The target was glucokinase (glk) from Thermotoga maritima: MPKLKLIGVDLGGTTFSVGLVSEDGKILKKVTRDTLVENGKEDVIRRIAETILEVSDGEEAPYVGIGSPGSIDRENGIVRFSPNFPDWHNVPLTDELAKRTGKKVFLENDANAFVLGEKWFGAGRGHDHIVALTLGTGIGGGVVTHGYLLTGRDGIGAELGHVVVEPNGPMCNCGTRGCLEAVASATAIRRFLREGYKKYHSSLVYKLAGSPEKADAKHLFDAARQGDRFALMIRDRVVDALARAVAGYIHIFNPEIVIIGGGISRAGEILFGPLREKVVDYIMPSFVGTYEVVASPLVEDAGILGAASIIKERIGG

The starting binder was a nanobody, numbered sequentially along the chain: EVQLVESGGGLVQPGGSLRLSCAASGFIFRFFDMQWVRQAPGKGLEWVSHINFDSGYTEYPDSVKGRFTISRDNAKNTLYLQMNSLRPEDTAVYYCAREEYDEETGEYTFDVRGQGTLVTVSS

The predicted pose of the binder on its target:
Amino acid sequence: MPKLKLIGVDLGGTTFSVGLVSEDGKILKKVTRDTLVENGKEDVIRRIAETILEVSDGEEAPYVGIGSPGSIDRENGIVRFSPNFPDWHNVPLTDELAKRTGKKVFLENDANAFVLGEKWFGAGRGHDHIVALTLGTGIGGGVVTHGYLLTGRDGIGAELGHVVVEPNGPMCNCGTRGCLEAVASATAIRRFLREGYKKYHSSLVYKLAGSPEKADAKHLFDAARQGDRFALMIRDRVVDALARAVAGYIHIFNPEIVIIGGGISRAGEILFGPLREKVVDYIMPSFVGTYEVVASPLVEDAGILGAASIIKERIGG
Amino acid sequence: EVQLVESGGGLVQPGGSLRLSCAASGFIFRFFDMQWVRQAPGKGLEWVSHINFDSGYTEYPDSVKGRFTISRDNAKNTLYLQMNSLRPEDTAVYYCAREEYDEETGEYTFDVRGQGTLVTVSS
């Protein structure tokens, strides 16, 4: 039997990417396009289908996995709605793509696709109990328990970024206060740095960034490594929020491994060292030594690999 | 909820000293700048002192500079005001306040939550 290639589609509001992926998780070909949501859903679907056919031309790749933001009906392959696609209401995405490509298409939420990518291709390999977070513009999360993706009653479970970690903390876009996303996301860090400029303009963060508008997580962690007191305060706030959330996940899911991805995870030990230490402060003693906290090895390709892993999850293989 | 509980006030003679305390709860104290404000009888609120999150910066109006010292103990979630060389015009209810950021104005404000502690300077 010839080895099958996998097609992963990482659908975003600004761009989408399509990758041809080997069974062992190597990206063989990758194409990125502007999503152009303003042109309408039919145009978006057509352009995704064309890109799938381009990437798979001449290859044995009968299956497509697609990770999408928003609320999805994974059984029927429908995108119910997404803030990234305001005109999308109950869009039968998998059927539309199957019609245009002649391929079998599977759909999952993008955060759930991330934990599947870790399970099949990343640090989650060989583990049946996985918690994964991606720290980007927002905070997405997913859970594998007893080897299976946790989806909840209505398919919307594992909103790990919206646990409350900071009492009376910053407003979150979800409408509550003190969510992990509101404190530890790239967006939250940029906001803290913008707000802090008026008082802390002499901080190394702003010298490294060149302006408060350009200051981001990279500048924060670079300044923190150099002992900048303001940067260390924000780093400590992010670490405290993450540690409280991770402690909760450890207590609820008893995971073998907690995997943290996204751009912020590239900070390395300036983030992970204090995080591992702080988690111990928030867990019951019986959990000490039962888990690992690690950075995701799925660098910039996590979206495509997560999407491709949907195929392996649905087909069992 | 955010709670700020002031204590340490009392009756003192001119030239005397008092140390005020503020116990904080309901938020993560070490991440916030803090202030003392006061309200004299029949008057509005008057800013008295400011301290940043790690005590690296303090600020005072001319009316109290050199006489008052703000400090904090982040391990105990407590803010302090050491008041020396007290004068009758320092008579007021003293409040601690957490600094707030107002997104609409882009300005920092403060939030008075407690009952305050009364300081009376009288011979």

Every structure described here, and every gain, loss or lack of change, was estimated by computation rather than measured.

The first design carried Y101R in the binder's CDR3 and was predicted to diminish binding relative to the start. Neither nanobody could be placed reliably on the target, so no contact explained the difference. Tyr101 was retained.

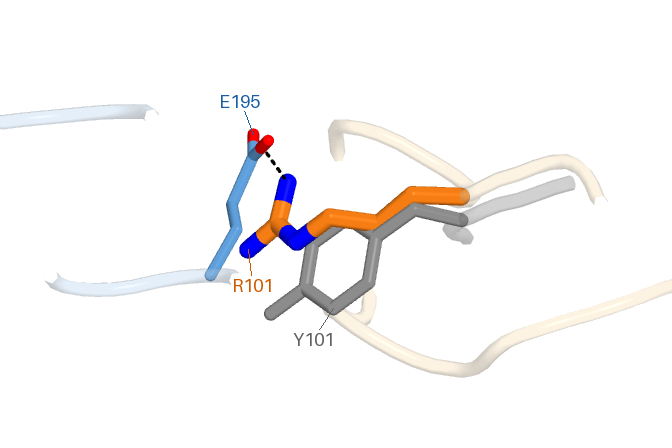
The Y101R site is shown with target Glu195, with the old side chain in gray, the new one in orange and the target in blue. The close-ups each come from a single predicted structure, whose polar contacts are dashed; only those that persist from model to model count as bonds in the text.

F53L, in CDR2, was predicted to be neutral. Exchanging the aromatic ring for a branched aliphatic side chain left the binding mode unresolved, and the starting sequence remained the best design so far.

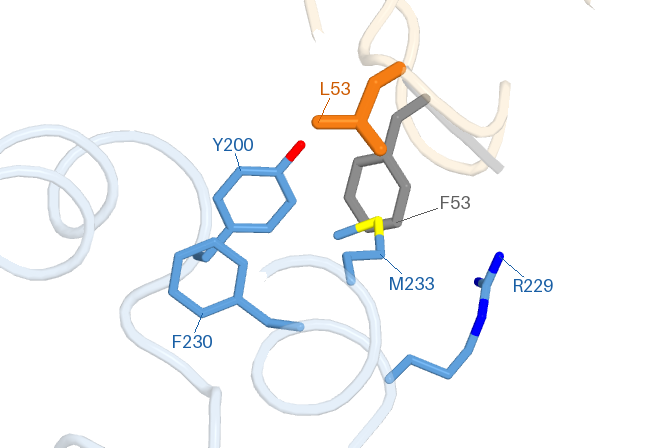
F53L is shown with target Tyr200, Arg229, Phe230 and Met233.

At the same position, F53D was computed to be unfavorable and was not kept. With the short, acidic side chain the binder still had no well-defined placement, so the loss could not be traced to an interaction.

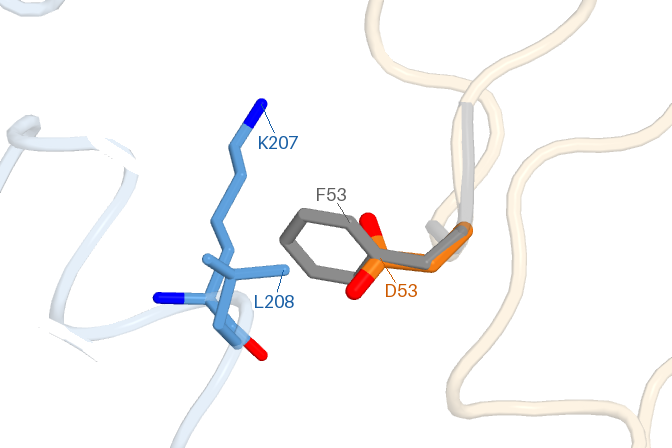
F53D is shown with target Lys207 and Leu208, with the old binder superposed on the new pose.

F53M was predicted to boost binding greatly. The nanobody now adopted a defined pose, with Met53 resting against target Met233. Because neither phenylalanine nor leucine had achieved this, hydrophobicity alone seemed insufficient, and the flexible, unbranched methionine probably fitted this surface better. This became the best design so far.

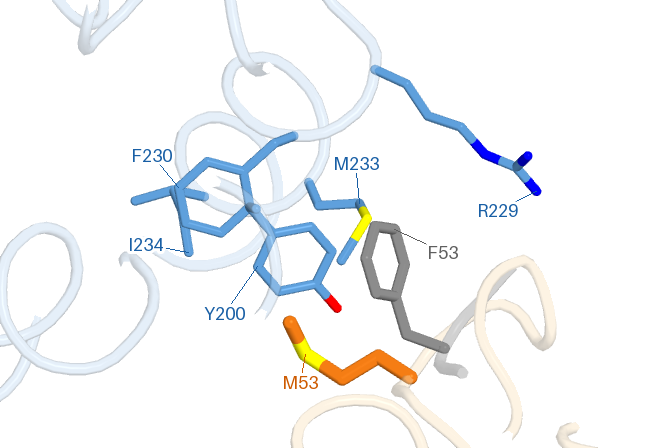
F53M is shown with target Tyr200, Arg229, Phe230, Met233 and Ile234.

On the Met53 background, the CDR1 mutation F32E was predicted to be strongly deleterious. Phe32 had only grazed target Glu166, Asn168, Gly169 and Arg237, yet with glutamate there the complex could no longer be modelled with confidence. Repulsion from target Glu166 and loss of the ring were both plausible causes. Phe32 stayed.

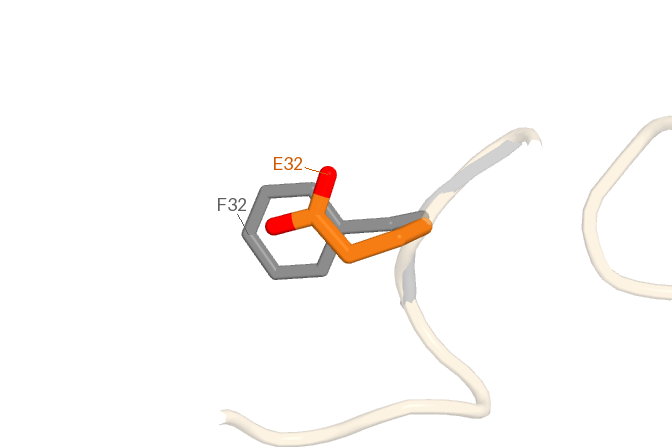
F32E is shown with the old binder superposed on the new pose and no target residue near enough to draw.

G26L, also in CDR1, left predicted binding essentially unchanged and was not adopted. Both glycine and leucine formed a hydrogen bond to target Asn168 through their backbone, which may explain why the side chain mattered little. Elsewhere, binder Glu1 gained a backbone hydrogen bond to the same asparagine, while binder Glu103 lost its salt bridge with target Arg191.

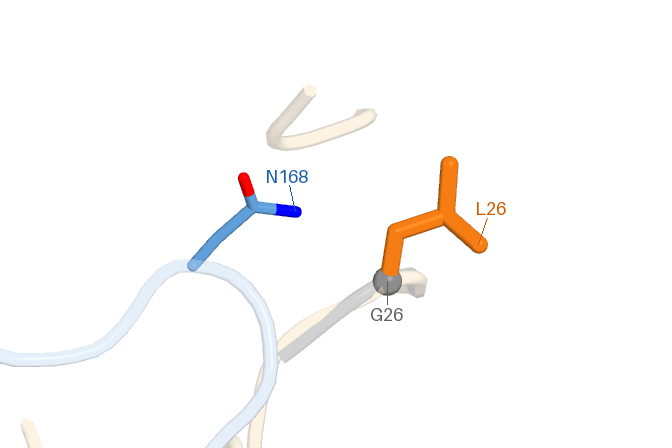
G26L is shown with target Asn168.

The CDR2 mutation H50D was computed to be favorable. His50 had packed against target Lys199, whereas Asp50 formed a salt bridge with it. Giving the lysine a negatively charged partner in place of a largely neutral ring was the likely source of the gain. H50D joined F53M in the best design so far.

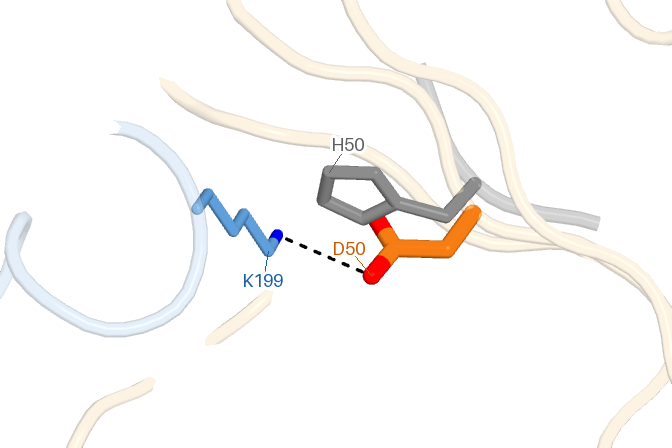
H50D is shown with target Lys199.

A design combining F32H with E103S in CDR3 was predicted to be neutral. His32 kept light contact with target Glu166 and Arg237, though not with Asn168 or Gly169. Binder Glu103 had lain against target Arg191 and formed a salt bridge with Arg194, while Ser103 made no consistent contact. Unless the two effects cancelled, position 32 tolerated another ring and the salt bridge was dispensable. Neither mutation was carried forward.

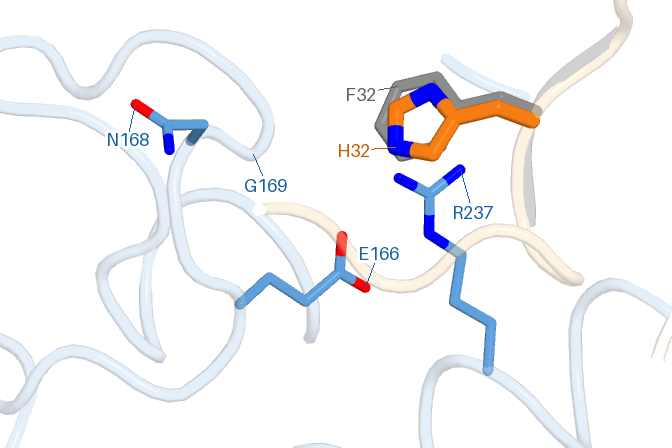
F32H is shown with target Glu166, Asn168, Gly169 and Arg237.

Together, F32D and the CDR3 mutation R98Y were predicted to diminish binding sharply, and both were dropped. Binder Arg98 had donated a hydrogen bond to the backbone of target Asn168, despite lying near the positive charge of target Arg177, and Phe32 had brushed the surface around target Glu166. The double mutant had no reliable pose. This echoed F32E and suggested that an acid at position 32 was poorly tolerated, although the contribution of R98Y could not be separated.

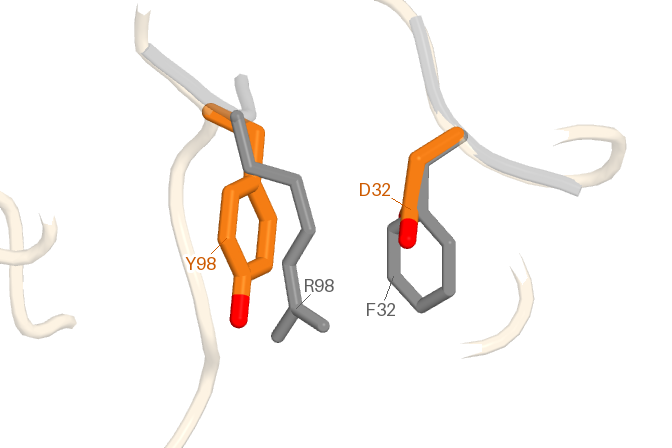
R98Y and F32D are shown with the old binder superposed on the new pose and no target residue near enough to draw.

Pairing R30N in CDR1 with N52Y in CDR2 was computed to be highly unfavorable. Arg30 had formed a salt bridge with target Asp240, albeit near the like charges of Arg244 and Lys278, whereas Asn30 had no stable partner. Asn52 had hydrogen-bonded to and packed against target Tyr200. The bulkier Tyr52 lay against Tyr200 and Lys199 and bonded to the lysine's backbone instead.

Elsewhere, binder Asp33 gained a hydrogen bond to target Tyr200 and binder Glu99 packed against Lys199, but binder Phe31, Tyr57 and Glu103 lost interactions with target Arg237, Lys199 and Arg194, respectively. Either mutation could have driven this rearrangement, and neither was kept.

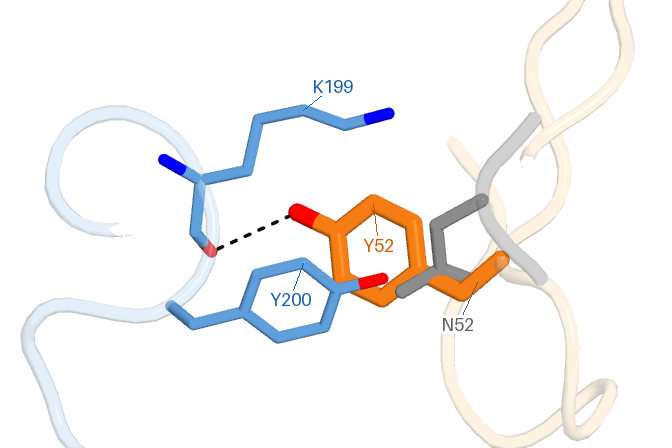
N52Y is shown with target Lys199 and Tyr200.

The adjacent CDR1 mutations F31W and F32Y were predicted to be beneficial. Phe31 had packed against target Arg237 and Asp240, and the larger Trp31 extended this contact to Asp236 while giving up a backbone hydrogen bond to Arg237. Where Phe32 had made only glancing contact, Tyr32 formed hydrogen bonds with target Glu166 and Arg237. Packing against target Lys199 was gained by binder Asp33 and lost by binder Tyr108. The broader indole and the added hydroxyl may both have helped, but neither was tested alone. Both entered the best design so far.

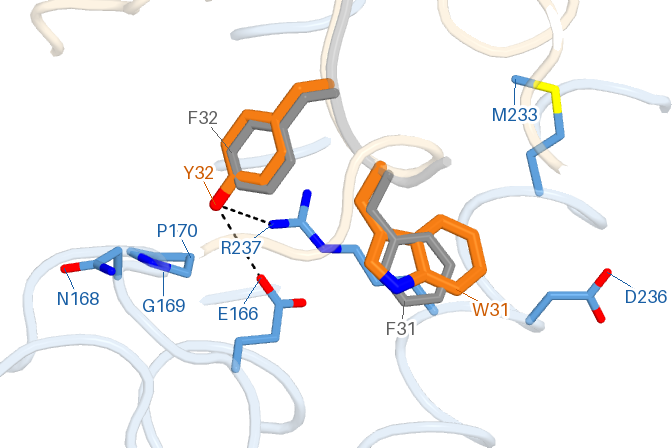
F31W and F32Y are shown with target residues including Glu166, Asn168, Asp236 and Arg237.

Y57D in CDR2, combined with Y101H, was predicted to be deleterious. Tyr57 had rested on target Lys199, while Asp57 only skimmed target Tyr200 and Arg229. His101 preserved the packing of Tyr101 against target Glu195 but not its backbone hydrogen bond to Arg191. Binder Tyr108 regained contact with Lys199. However, binder Tyr32 lost its hydrogen bond to target Glu166, and binder Arg30 lost both its salt bridge with target Asp240 and its proximity to Arg244. The cost could not be assigned to one mutation, and both tyrosines were retained.

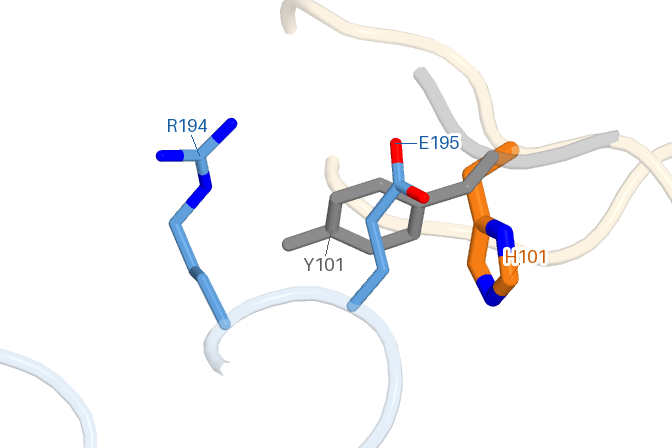
Y101H is shown with target Arg194 and Glu195.

M53E was predicted to diminish binding and was set aside. Glu53 still lay against target Met233, but the neighboring binder Asp54 lost its salt bridge with target Arg229. Binder Tyr108 replaced Asp33 in packing against target Lys199, and binder Arg30 was no longer near target Arg244. Glutamate is unbranched near the backbone like methionine, but its charge was probably ill suited to a nonpolar contact beside another acid, consistent with the result for F53D.

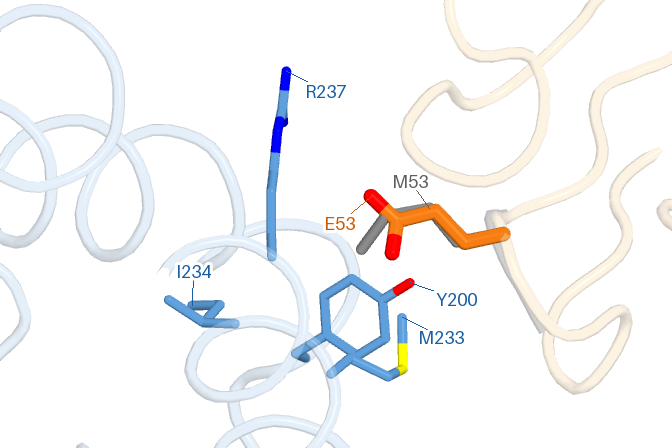
M53E is shown with target Tyr200, Met233, Ile234 and Arg237.

The computed effect of Y57Q was neutral. In place of the tyrosine's packing against target Lys199, Gln57 hydrogen-bonded to that residue's backbone and leaned on target Tyr200. Binder Glu107 gained a salt bridge with target Lys198, binder Tyr108 again took over from Asp33 against Lys199, and binder Arg30 parted from target Asp240 and Arg244. These changes appeared to balance, and Tyr57 was kept.

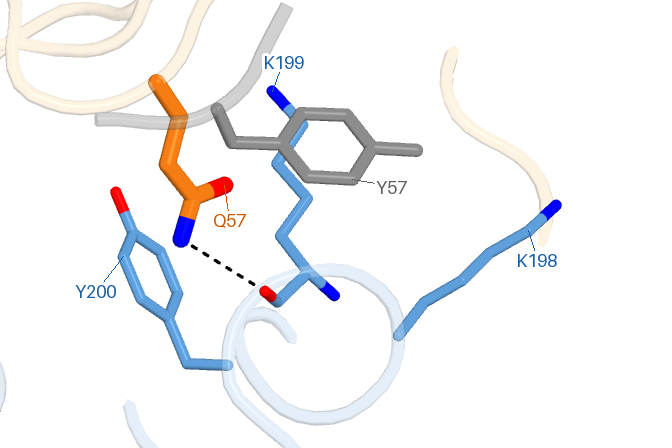
Y57Q is shown with target Lys198, Lys199 and Tyr200.

The best design overall carried F31W, F32Y, H50D and F53M. It had a confidently modelled interface and was predicted to bind far better than the start.

Its sequence was: EVQLVESGGGLVQPGGSLRLSCAASGFIFRWYDMQWVRQAPGKGLEWVSDINMDSGYTEYPDSVKGRFTISRDNAKNTLYLQMNSLRPEDTAVYYCAREEYDEETGEYTFDVRGQGTLVTVSS

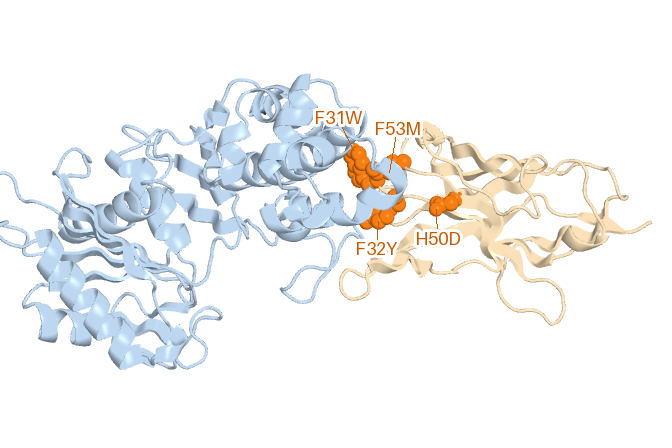
The final complex is shown with the target in pale blue, the binder in pale orange and the side chains from F31W, F32Y, H50D and F53M as orange spheres.

Taken together, the predictions favored a flexible, nonpolar methionine at binder position 53 against target Met233, which gave the largest gain, and an acid at position 50, which joined binder Asp33 and Glu99 in salt bridges with target Lys199. In CDR1 they favored, as a pair, a large aromatic at position 31 against target Asp236, Arg237 and Asp240, and a tyrosine at position 32 bonding to target Glu166 and Arg237. Binder Arg30, Asn52, Asp54, Arg98 and Tyr101 supported the interface through target Asp240, Tyr200, Arg229, Asn168 and Glu195, respectively, although the worth of each contact was not isolated. Positions 26, 57 and 103 appeared to tolerate leucine, glutamine and serine, respectively. The predictions disfavored acids at positions 32 and 53, arginine at position 101 in the starting background, and the paired mutations R30N with N52Y, F32D with R98Y, and Y57D with Y101H. Although the site was rich in lysine and arginine, added negative charge was favored only where it met target Lys199 directly.